# Side-chain choices in a minibinder for a glutathione S-transferase domain protein

The target is a glutathione S-transferase domain protein from Cyanobacteriota.

Target sequence: MEAITMELLYRIAPVADVHAAKAQGYFESADLAAEGFIHCSFLHQVIGVSRRHYAGQQGLVLFSIDPAAVDCEIRVENTSGGTELYPHIYGRVPWAAVKQVYEDTYDQAGMFTLPVELR

Starting binder sequence: MLEILLRLLRILAREAERAGEEERRELRIIIPRLIAVIAQHIENEEEERIVRDYIERTAPPKMARRMLRYLRFARAMWEQRRRGRGGGEEDQ

Predicted starting complex, target first:
């Protein structure tokens, strides 16, 4: 019998955007406005995303999202031509769906890294 | 196996509707996990239809819509895991 597991979704974002999301009750982003969905990752995809799309950026945090608490469609799809499918959220993320915010997201060299709790 | 899982889902959904806030919070954790297990046991289009129909018939409309939305996500996630184990570029 397979174990019952709950896959969380993860988002890299500027700390200011996460603060704004908490204050207003929902997270939204430039990609939602421009593309119609928020790009998210499964846990094993986070570091790869940080290297490809956030290289050289500072002030980024990581937060987890409970997909069962999101009130819009989530598609697991490939929109970028790679070999992996990524979760995309087609709407705002209610703050109630945010499970945890991780701020320990850089190593001594200043490279984005997984928070200790997620290793 | 599907029939048992669906009967459990119905019971938990009804309990979530009637329960106090503390138990509802627990059931909001448990119910999606059960839906994910159900998603893994759907083997064909007919079973998927049976599951969707059962949920629509047995849960209040707003709850049913939420459950069906999560079922679609859970199915897609399960399909990705199967493809990942065999390679993302592998022909079916």
């Amino acid at each position: 019998m397979e174990a019952i597991t709950m896959e969380l979704l993860y988002r890299i974002a500027p700390v200011a955007d996460v603060h704004a999301a908490k204050a207003q009750g929902y997270f939204e982003s430039a990609d939602l406005a421009a593309e119609g969905f928020i790009h998210c990752s499964f846990l094993h995809q986070v570091i790869g995303v940080s290297r490809r799309h956030y290289a050289g950026q500072q002030g980024l945090v990581l937060f987890s999202i409970d997909p069962a608490a999101v009130d819009c469609e989530i598609r697991v799809e490939n929109t970028s031509g790679g070999t992996e499918l990524y979760p995309h959220i087609y709407g705002r993320v209610p703050w109630a769906a945010v499970k945890q915010v991780y701020e320990d997201t850089y190593d001594q060299a200043g490279m984005f890294t997984l928070p200790v709790e997620l290793r | 196996m599907l029939e048992i899982l669906l009967r459990l889902l119905r019971i938990l959904a009804r309990e979530a509707e009637r329960a106090g806030e503390e138990e509802r919070r627990e059931l909001r954790i448990i119910i999606p996990r059960l839906i994910a297990v159900i998603a893994q046991h759907i083997e064909n289009e007919e079973e998927e239809r049976i599951v969707r129909d059962y949920i629509e018939r047995t849960a209040p409309p707003k709850m049913a819509r939420r459950m069906l939305r999560y079922l679609r996500f859970a199915r897609a996630m399960w399909e990705q895991r199967r493809r990942g184990r065999g390679g993302g570029e592998e022909d079916q």

All structures and binding effects here are predictions from modelled interfaces, not measurements.

## Helix 4 and the interface edges

Q: The starting binder is the first baseline. Its Gln40, on helix 2, grazes target Glu2, and its Glu89, on helix 4, grazes target Thr83. What do Gln40Thr and Glu89Phe do?

A: Predicted affinity is essentially unchanged, so the baseline stays. Thr40 rests against target Ala3, while Phe89 only brushes target Arg52, probably burying too little surface to matter.

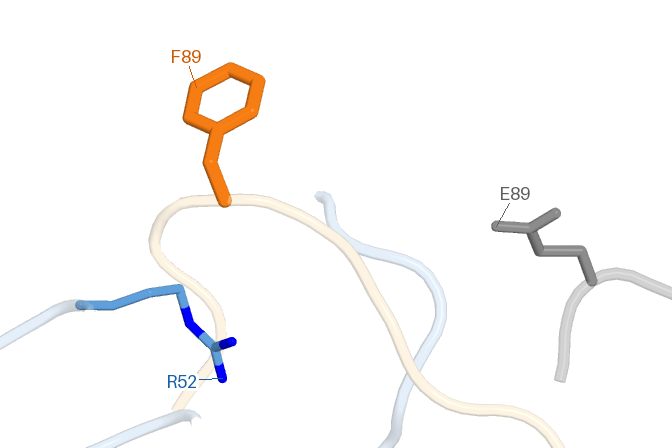
Glu89Phe near target Arg52, with the old binder laid onto the new pose, the old side chain gray, the new one orange and target residues blue. The close-ups each come from a single predicted structure, whose polar contacts are dashed; the discussion ignores those that don't recur across predictions.

Q: Binder Arg69, on helix 4, lies against target Asp71 and Cys72. How does Arg69Lys fare?

A: The replacement is computed to be unfavorable, and the binder can no longer be placed reliably. Lysine keeps the positive charge, so arginine's reach or flat guanidinium group may be what counts.

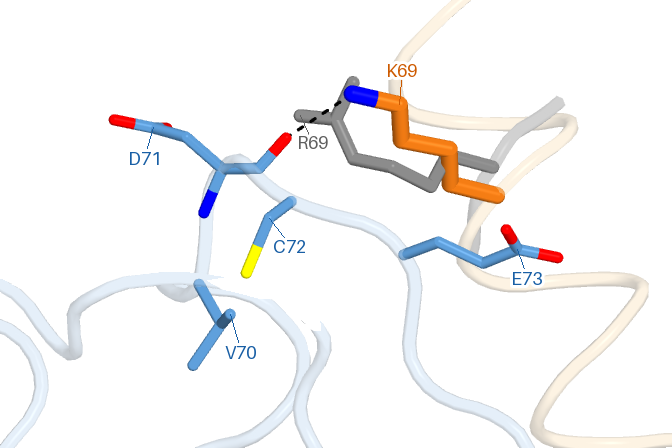
Arg69Lys beside target Asp71, Cys72 and Glu73.

Q: Binder Phe73 nestles among target Leu9, Pro67, Ile74 and Val76, while binder Arg83 skims target Leu85. What follows from Phe73Ser with Arg83Ile?

A: Predicted affinity decreases, and no dependable pose emerges. Small, polar serine probably leaves the hydrophobic patch uncovered, though this step does not separate the two replacements.

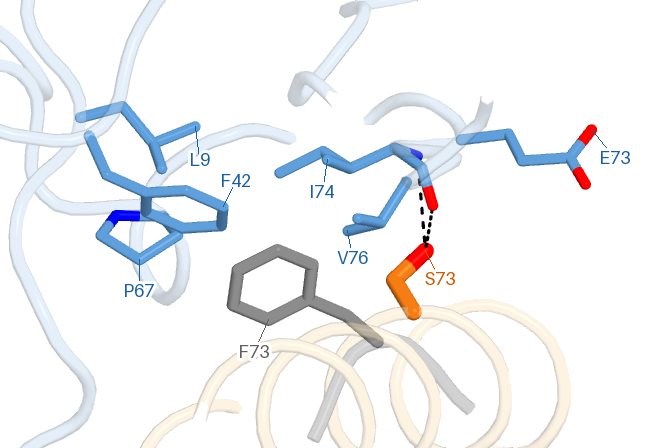
Phe73Ser among target Leu9, Pro67, Ile74 and Val76.

Q: What about Glu89Leu alone, where the binder's glutamate just reaches target Thr83?

A: It is computed to be neutral and is not kept. Leu89 finds no lasting partner, although the pose shifts and binder Arg69 meets target Glu73. Position 89 appears peripheral.

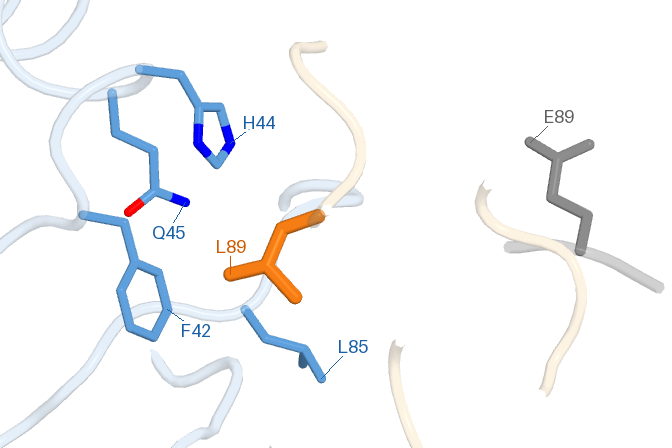
Glu89Leu with target Phe42, His44, Gln45 and Leu85, the old binder laid onto the new pose.

## Around target Met6 and Phe42

Q: Binder Tyr70 covers target Met6, Pro67 and Ala68. What happens with Tyr70Met?

A: Predicted affinity holds about level, and the baseline stands. Met70 retains only Met6. In a shifted pose, binder Ala36 takes over from Arg33 against Met6, binder Arg69 hydrogen-bonds to the target's Asp71 backbone, and Arg33 nears the like charge of target Lys99. Gains and losses may cancel.

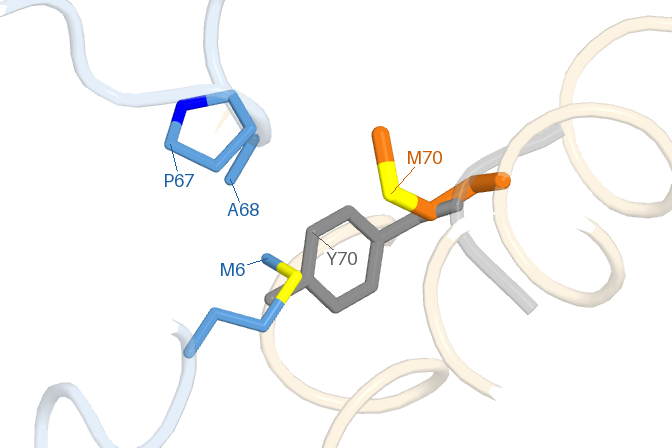
Tyr70Met beside target Met6, Pro67 and Ala68.

Q: Binder Met77, on helix 4, sits against target Glu7 and Phe42. What does Met77Tyr do?

A: Predicted affinity increases greatly, and this becomes the baseline. Tyr77 keeps both partners, adds target Met6 and hydrogen-bonds to the Glu7 backbone. A broad ring with a polar tip seems to suit a site offering both nonpolar surface and exposed backbone. The pose also shifts: binder Ile29 meets target Ala69, binder Ala36 meets Met6, and binder Arg33 leaves Met6 for a salt bridge with target Asp66. Binder Phe73 loses target Leu9.

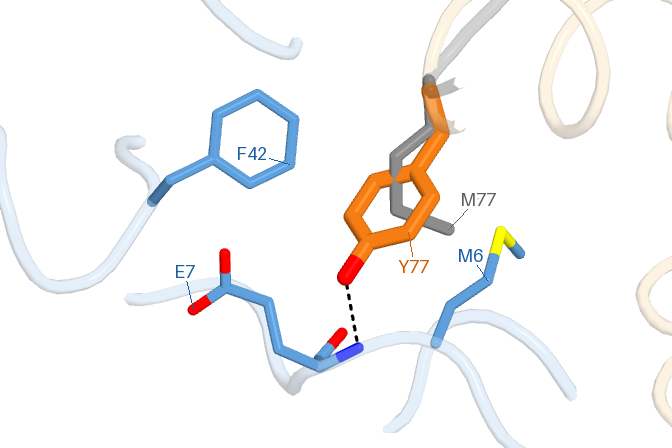
Met77Tyr with target Met6, Glu7 and Phe42.

Q: Binder Tyr70 now also hydrogen-bonds to the target's Ala68 backbone. Binder Gln80 leans on target Phe42 and hydrogen-bonds to the target's Leu85 backbone. How do Tyr70Met and Gln80Val fare together?

A: The pair is computed to be strongly unfavorable. Both hydrogen bonds vanish, both new side chains make only glancing contact, and binder Ala74 loses target Met6, though binder Arg69 bonds to the target's Asp71 backbone. Valine may be too short for Phe42, and methionine may cost more in this pose than it did earlier.

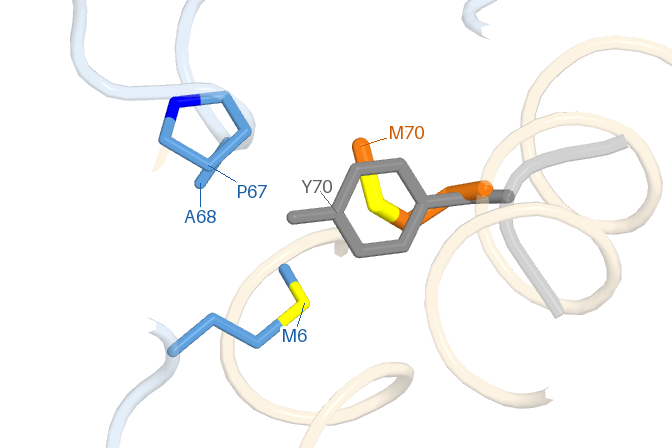
Tyr70Met near target Met6, Pro67 and Ala68.

Q: In the baseline, binder Arg69 rests on target Glu73. What comes of Arg69His?

A: Predicted affinity decreases sharply. His69 still contacts Glu73, but binder Tyr70 loses its hydrogen bond to target Ala68. The neighboring fit may be disturbed, though the contacts hardly explain so large a drop.

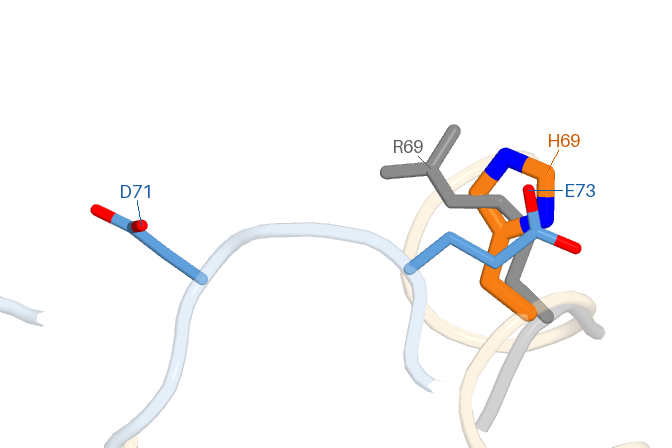
Arg69His beside target Asp71 and Glu73.

Q: Binder Gln80 engages target Phe42 and Leu85, while binder Gly84 has no regular partner. What do Gln80Leu and Gly84Arg bring?

A: This step is computed to be favorable, and both replacements enter the baseline. Leu80 gives up the Leu85 hydrogen bond but stays against Phe42. Arg84 forms a salt bridge with target Glu7, and both touches and hydrogen-bonds to target His44. The charge pairing, the nonpolar fit or both could be responsible.

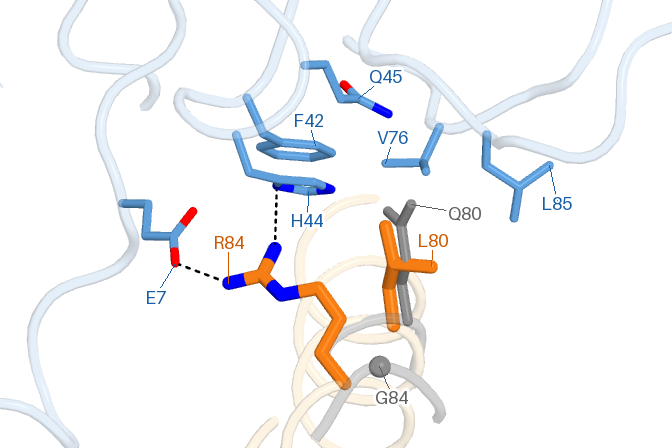
Gln80Leu and Gly84Arg with target Glu7, Phe42, His44 and Leu85.

## Along target Pro67 to Val76

Q: Binder Arg72 forms a salt bridge with target Glu73, and binder Phe73 contacts target Met6, Pro67, Ile74 and Val76. What is the effect of Arg72Gln with Phe73Trp?

A: A large decrease in predicted affinity follows, and the binder's placement becomes uncertain. Glutamine cannot supply the charge, and tryptophan may be too bulky for the patch.

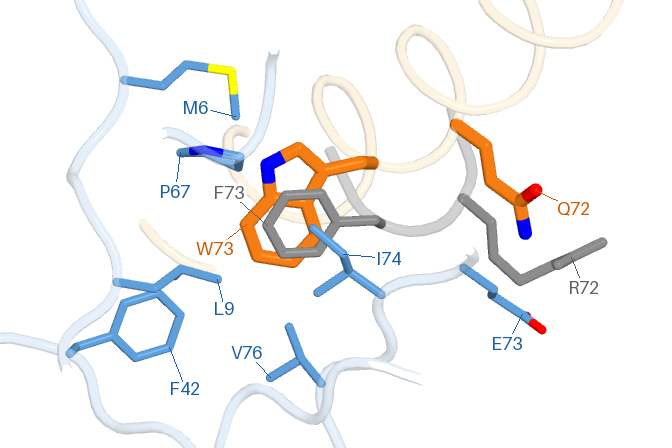
Phe73Trp and Arg72Gln with target Met6, Pro67, Glu73, Ile74 and Val76.

Q: Binder Phe73 occupies that same patch, binder Ala74 touches target Met6, and binder Arg85 pairs with target Glu2. What about Phe73Trp, Ala74Leu and Arg85Phe?

A: Together they are computed to be highly unfavorable, with no trustworthy pose. Enlarging adjacent residues could crowd the interface, and phenylalanine cannot form the salt bridge. Tryptophan is again a suspect, but is not tested alone.

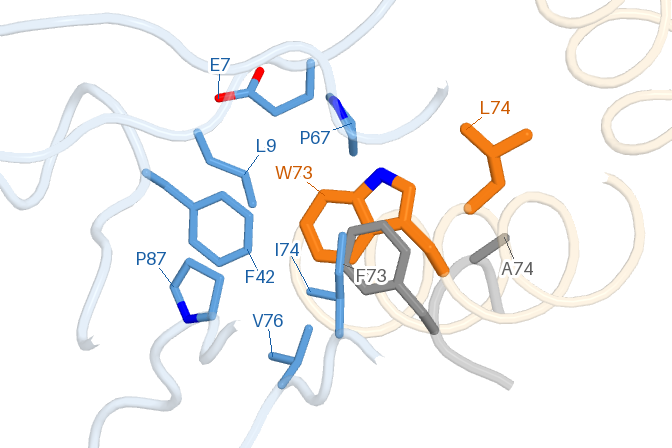
Phe73Trp and Ala74Leu near target Leu9, Phe42, Pro67, Ile74 and Val76.

Q: Binder Val37 grazes target Ile4, binder Tyr70 spans target Met6, Pro67 and Ala68, and binder Leu80 meets target Phe42. How do Val37Phe, Tyr70His and Leu80Ala fare?

A: Predicted affinity decreases. Phe37 still only grazes Ile4, His70 keeps just Ala68 without the hydrogen bond, and Ala80 falls short of Phe42. Binder Arg33 also leaves Ala68. The lost packing probably outweighs new polar links from binder Arg66 and Arg69 to target Asp71.

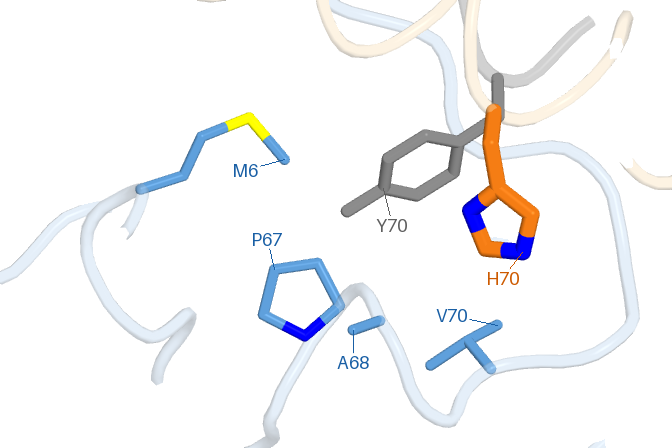
Tyr70His with target Met6, Pro67, Ala68 and Val70.

Q: Binder Arg69 and Arg72 both contact target Glu73, and binder Arg84 engages target Glu7 and His44. What happens with Arg69Glu, Arg72Phe and Arg84Glu?

A: The combination is computed to be very unfavorable, and the model settles on no clear arrangement. Removing salt bridges while placing negative charges near target glutamates plausibly turns attraction into repulsion.

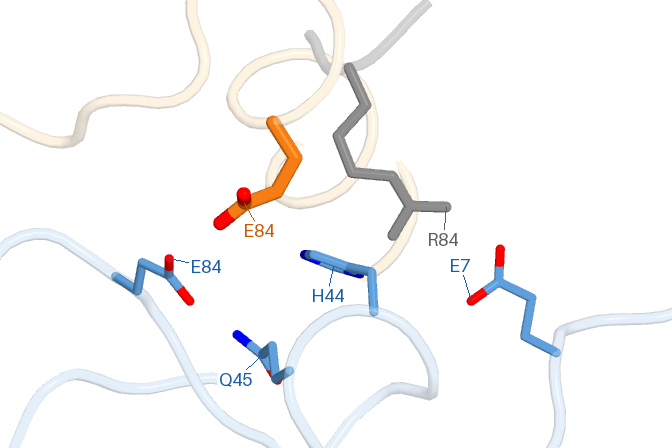
Arg84Glu near target Glu7 and His44, the variant laid onto the earlier pose.

Q: Binder Arg69 lies on target Glu73, while the binder's Tyr70 and Phe73 rings share target Met6 and Pro67. What do Arg69Glu, Tyr70Leu and Phe73His do?

A: Predicted affinity decreases steeply, and the pose is too uncertain to assign contacts. Charge repulsion at position 69, a missing ring at 70 and a more polar ring at 73 could each contribute.

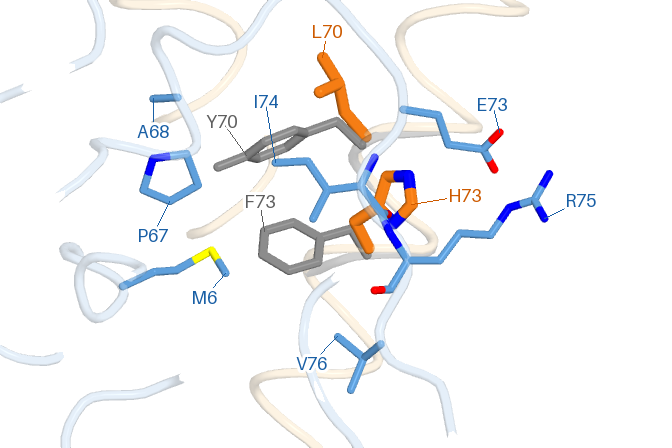
Phe73His and Tyr70Leu near target Met6, Pro67, Ala68 and Ile74, the variant laid onto the earlier pose.

## The target's Ala68 loop and N-terminus

Q: Binder Arg33 pairs with target Asp66 and touches target Ala68, whose backbone hydrogen-bonds to binder Tyr70. Binder Arg66 brushes target Asp71. What follows from Arg33Tyr, Arg66Ala and Tyr70Phe?

A: The step is computed to be strongly unfavorable. Tyr33 stays on Ala68 but trades the salt bridge for a hydrogen bond, Ala66 has no lasting contact, and Phe70 keeps the packing without the hydroxyl's bond. Losing positive charges beside an acidic loop may matter, as may leaving the Ala68 backbone unpartnered.

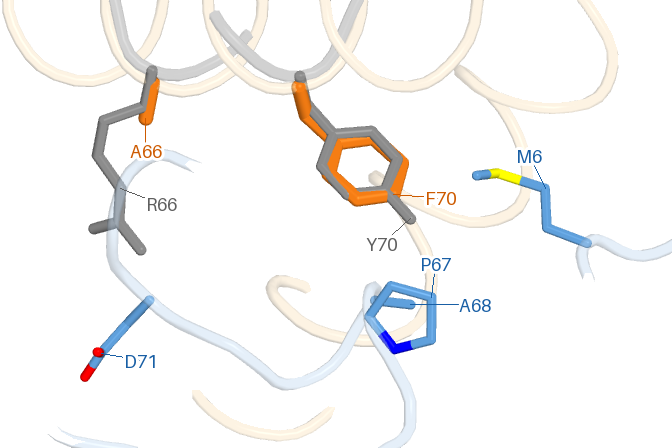
Tyr70Phe and Arg66Ala with target Met6, Pro67, Ala68 and Asp71.

Q: Binder Pro32 rests on target Ala68, binder Tyr70 bonds to that residue's backbone, and binder Arg81 now has no consistent partner. What about Pro32Asn, Tyr70Phe and Arg81Gln?

A: Predicted affinity increases, and all three join the baseline. Asn32 keeps the Ala68 contact and hydrogen-bonds to its backbone, Phe70 covers target Met6, Pro67 and Ala68, and Gln81 skims target Glu7. Asparagine appears to take over the tyrosine's polar role, which could explain why Phe70 is accommodated here, although no replacement is isolated.

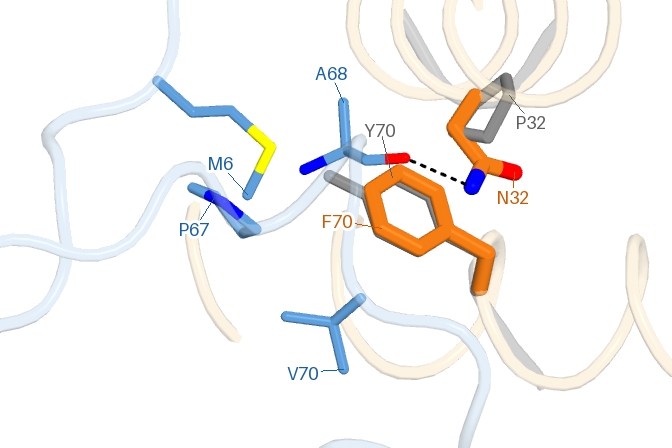
Tyr70Phe and Pro32Asn with target Met6, Pro67, Ala68 and Val70.

Q: Binder Arg85 now has only a faint contact with target Glu2. What does Arg85Val do?

A: Predicted affinity scarcely moves, so the baseline keeps arginine. Val85 makes no persistent contact, suggesting there is little to lose at this edge.

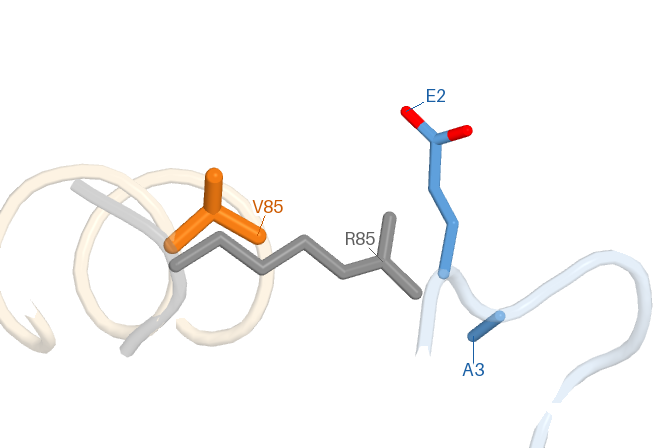
Arg85Val near target Glu2 and Ala3.

## The interface as a whole

The best design carries Pro32Asn, Tyr70Phe, Met77Tyr, Gln80Leu, Arg81Gln and Gly84Arg. Its predicted affinity is far above the starting binder's, and its interface is modelled with confidence.

Final binder sequence: MLEILLRLLRILAREAERAGEEERRELRIIINRLIAVIAQHIENEEEERIVRDYIERTAPPKMARRMLRFLRFARAYWELQRRRRGGGEEDQ

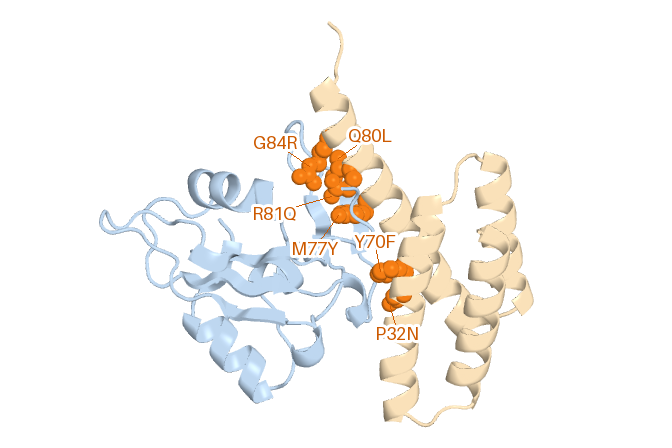
The final complex, with the target pale blue, the binder pale orange and side chains that differ from the start as orange spheres.

The predictions favor an aromatic core on binder helix 4. Phe70 and Phe73 cover target Met6 and Pro67, with Phe73 extending to target Ile74 and Val76. Binder Tyr77, the only gain traced to a single replacement, combines ring packing with a hydrogen bond to the target's Glu7 backbone. Binder Trp78 adds contact with target Thr5 and Met6, and position 80 appears to need enough length to reach target Phe42, as leucine has.

Around that core, the predictions favor binder arginines at 33, 72 and 84, facing target Asp66, Glu73 and Glu7 respectively, and a hydrogen-bond donor such as binder Asn32 for the target's Ala68 backbone. At binder position 69 they prefer arginine to lysine or histidine, while the replacements tried at 40 and 89, and valine at 85, make little difference. Judging from combined replacements, they argue against shrinking or enlarging binder Phe73, shortening residue 80, and setting glutamates opposite the target's acidic residues.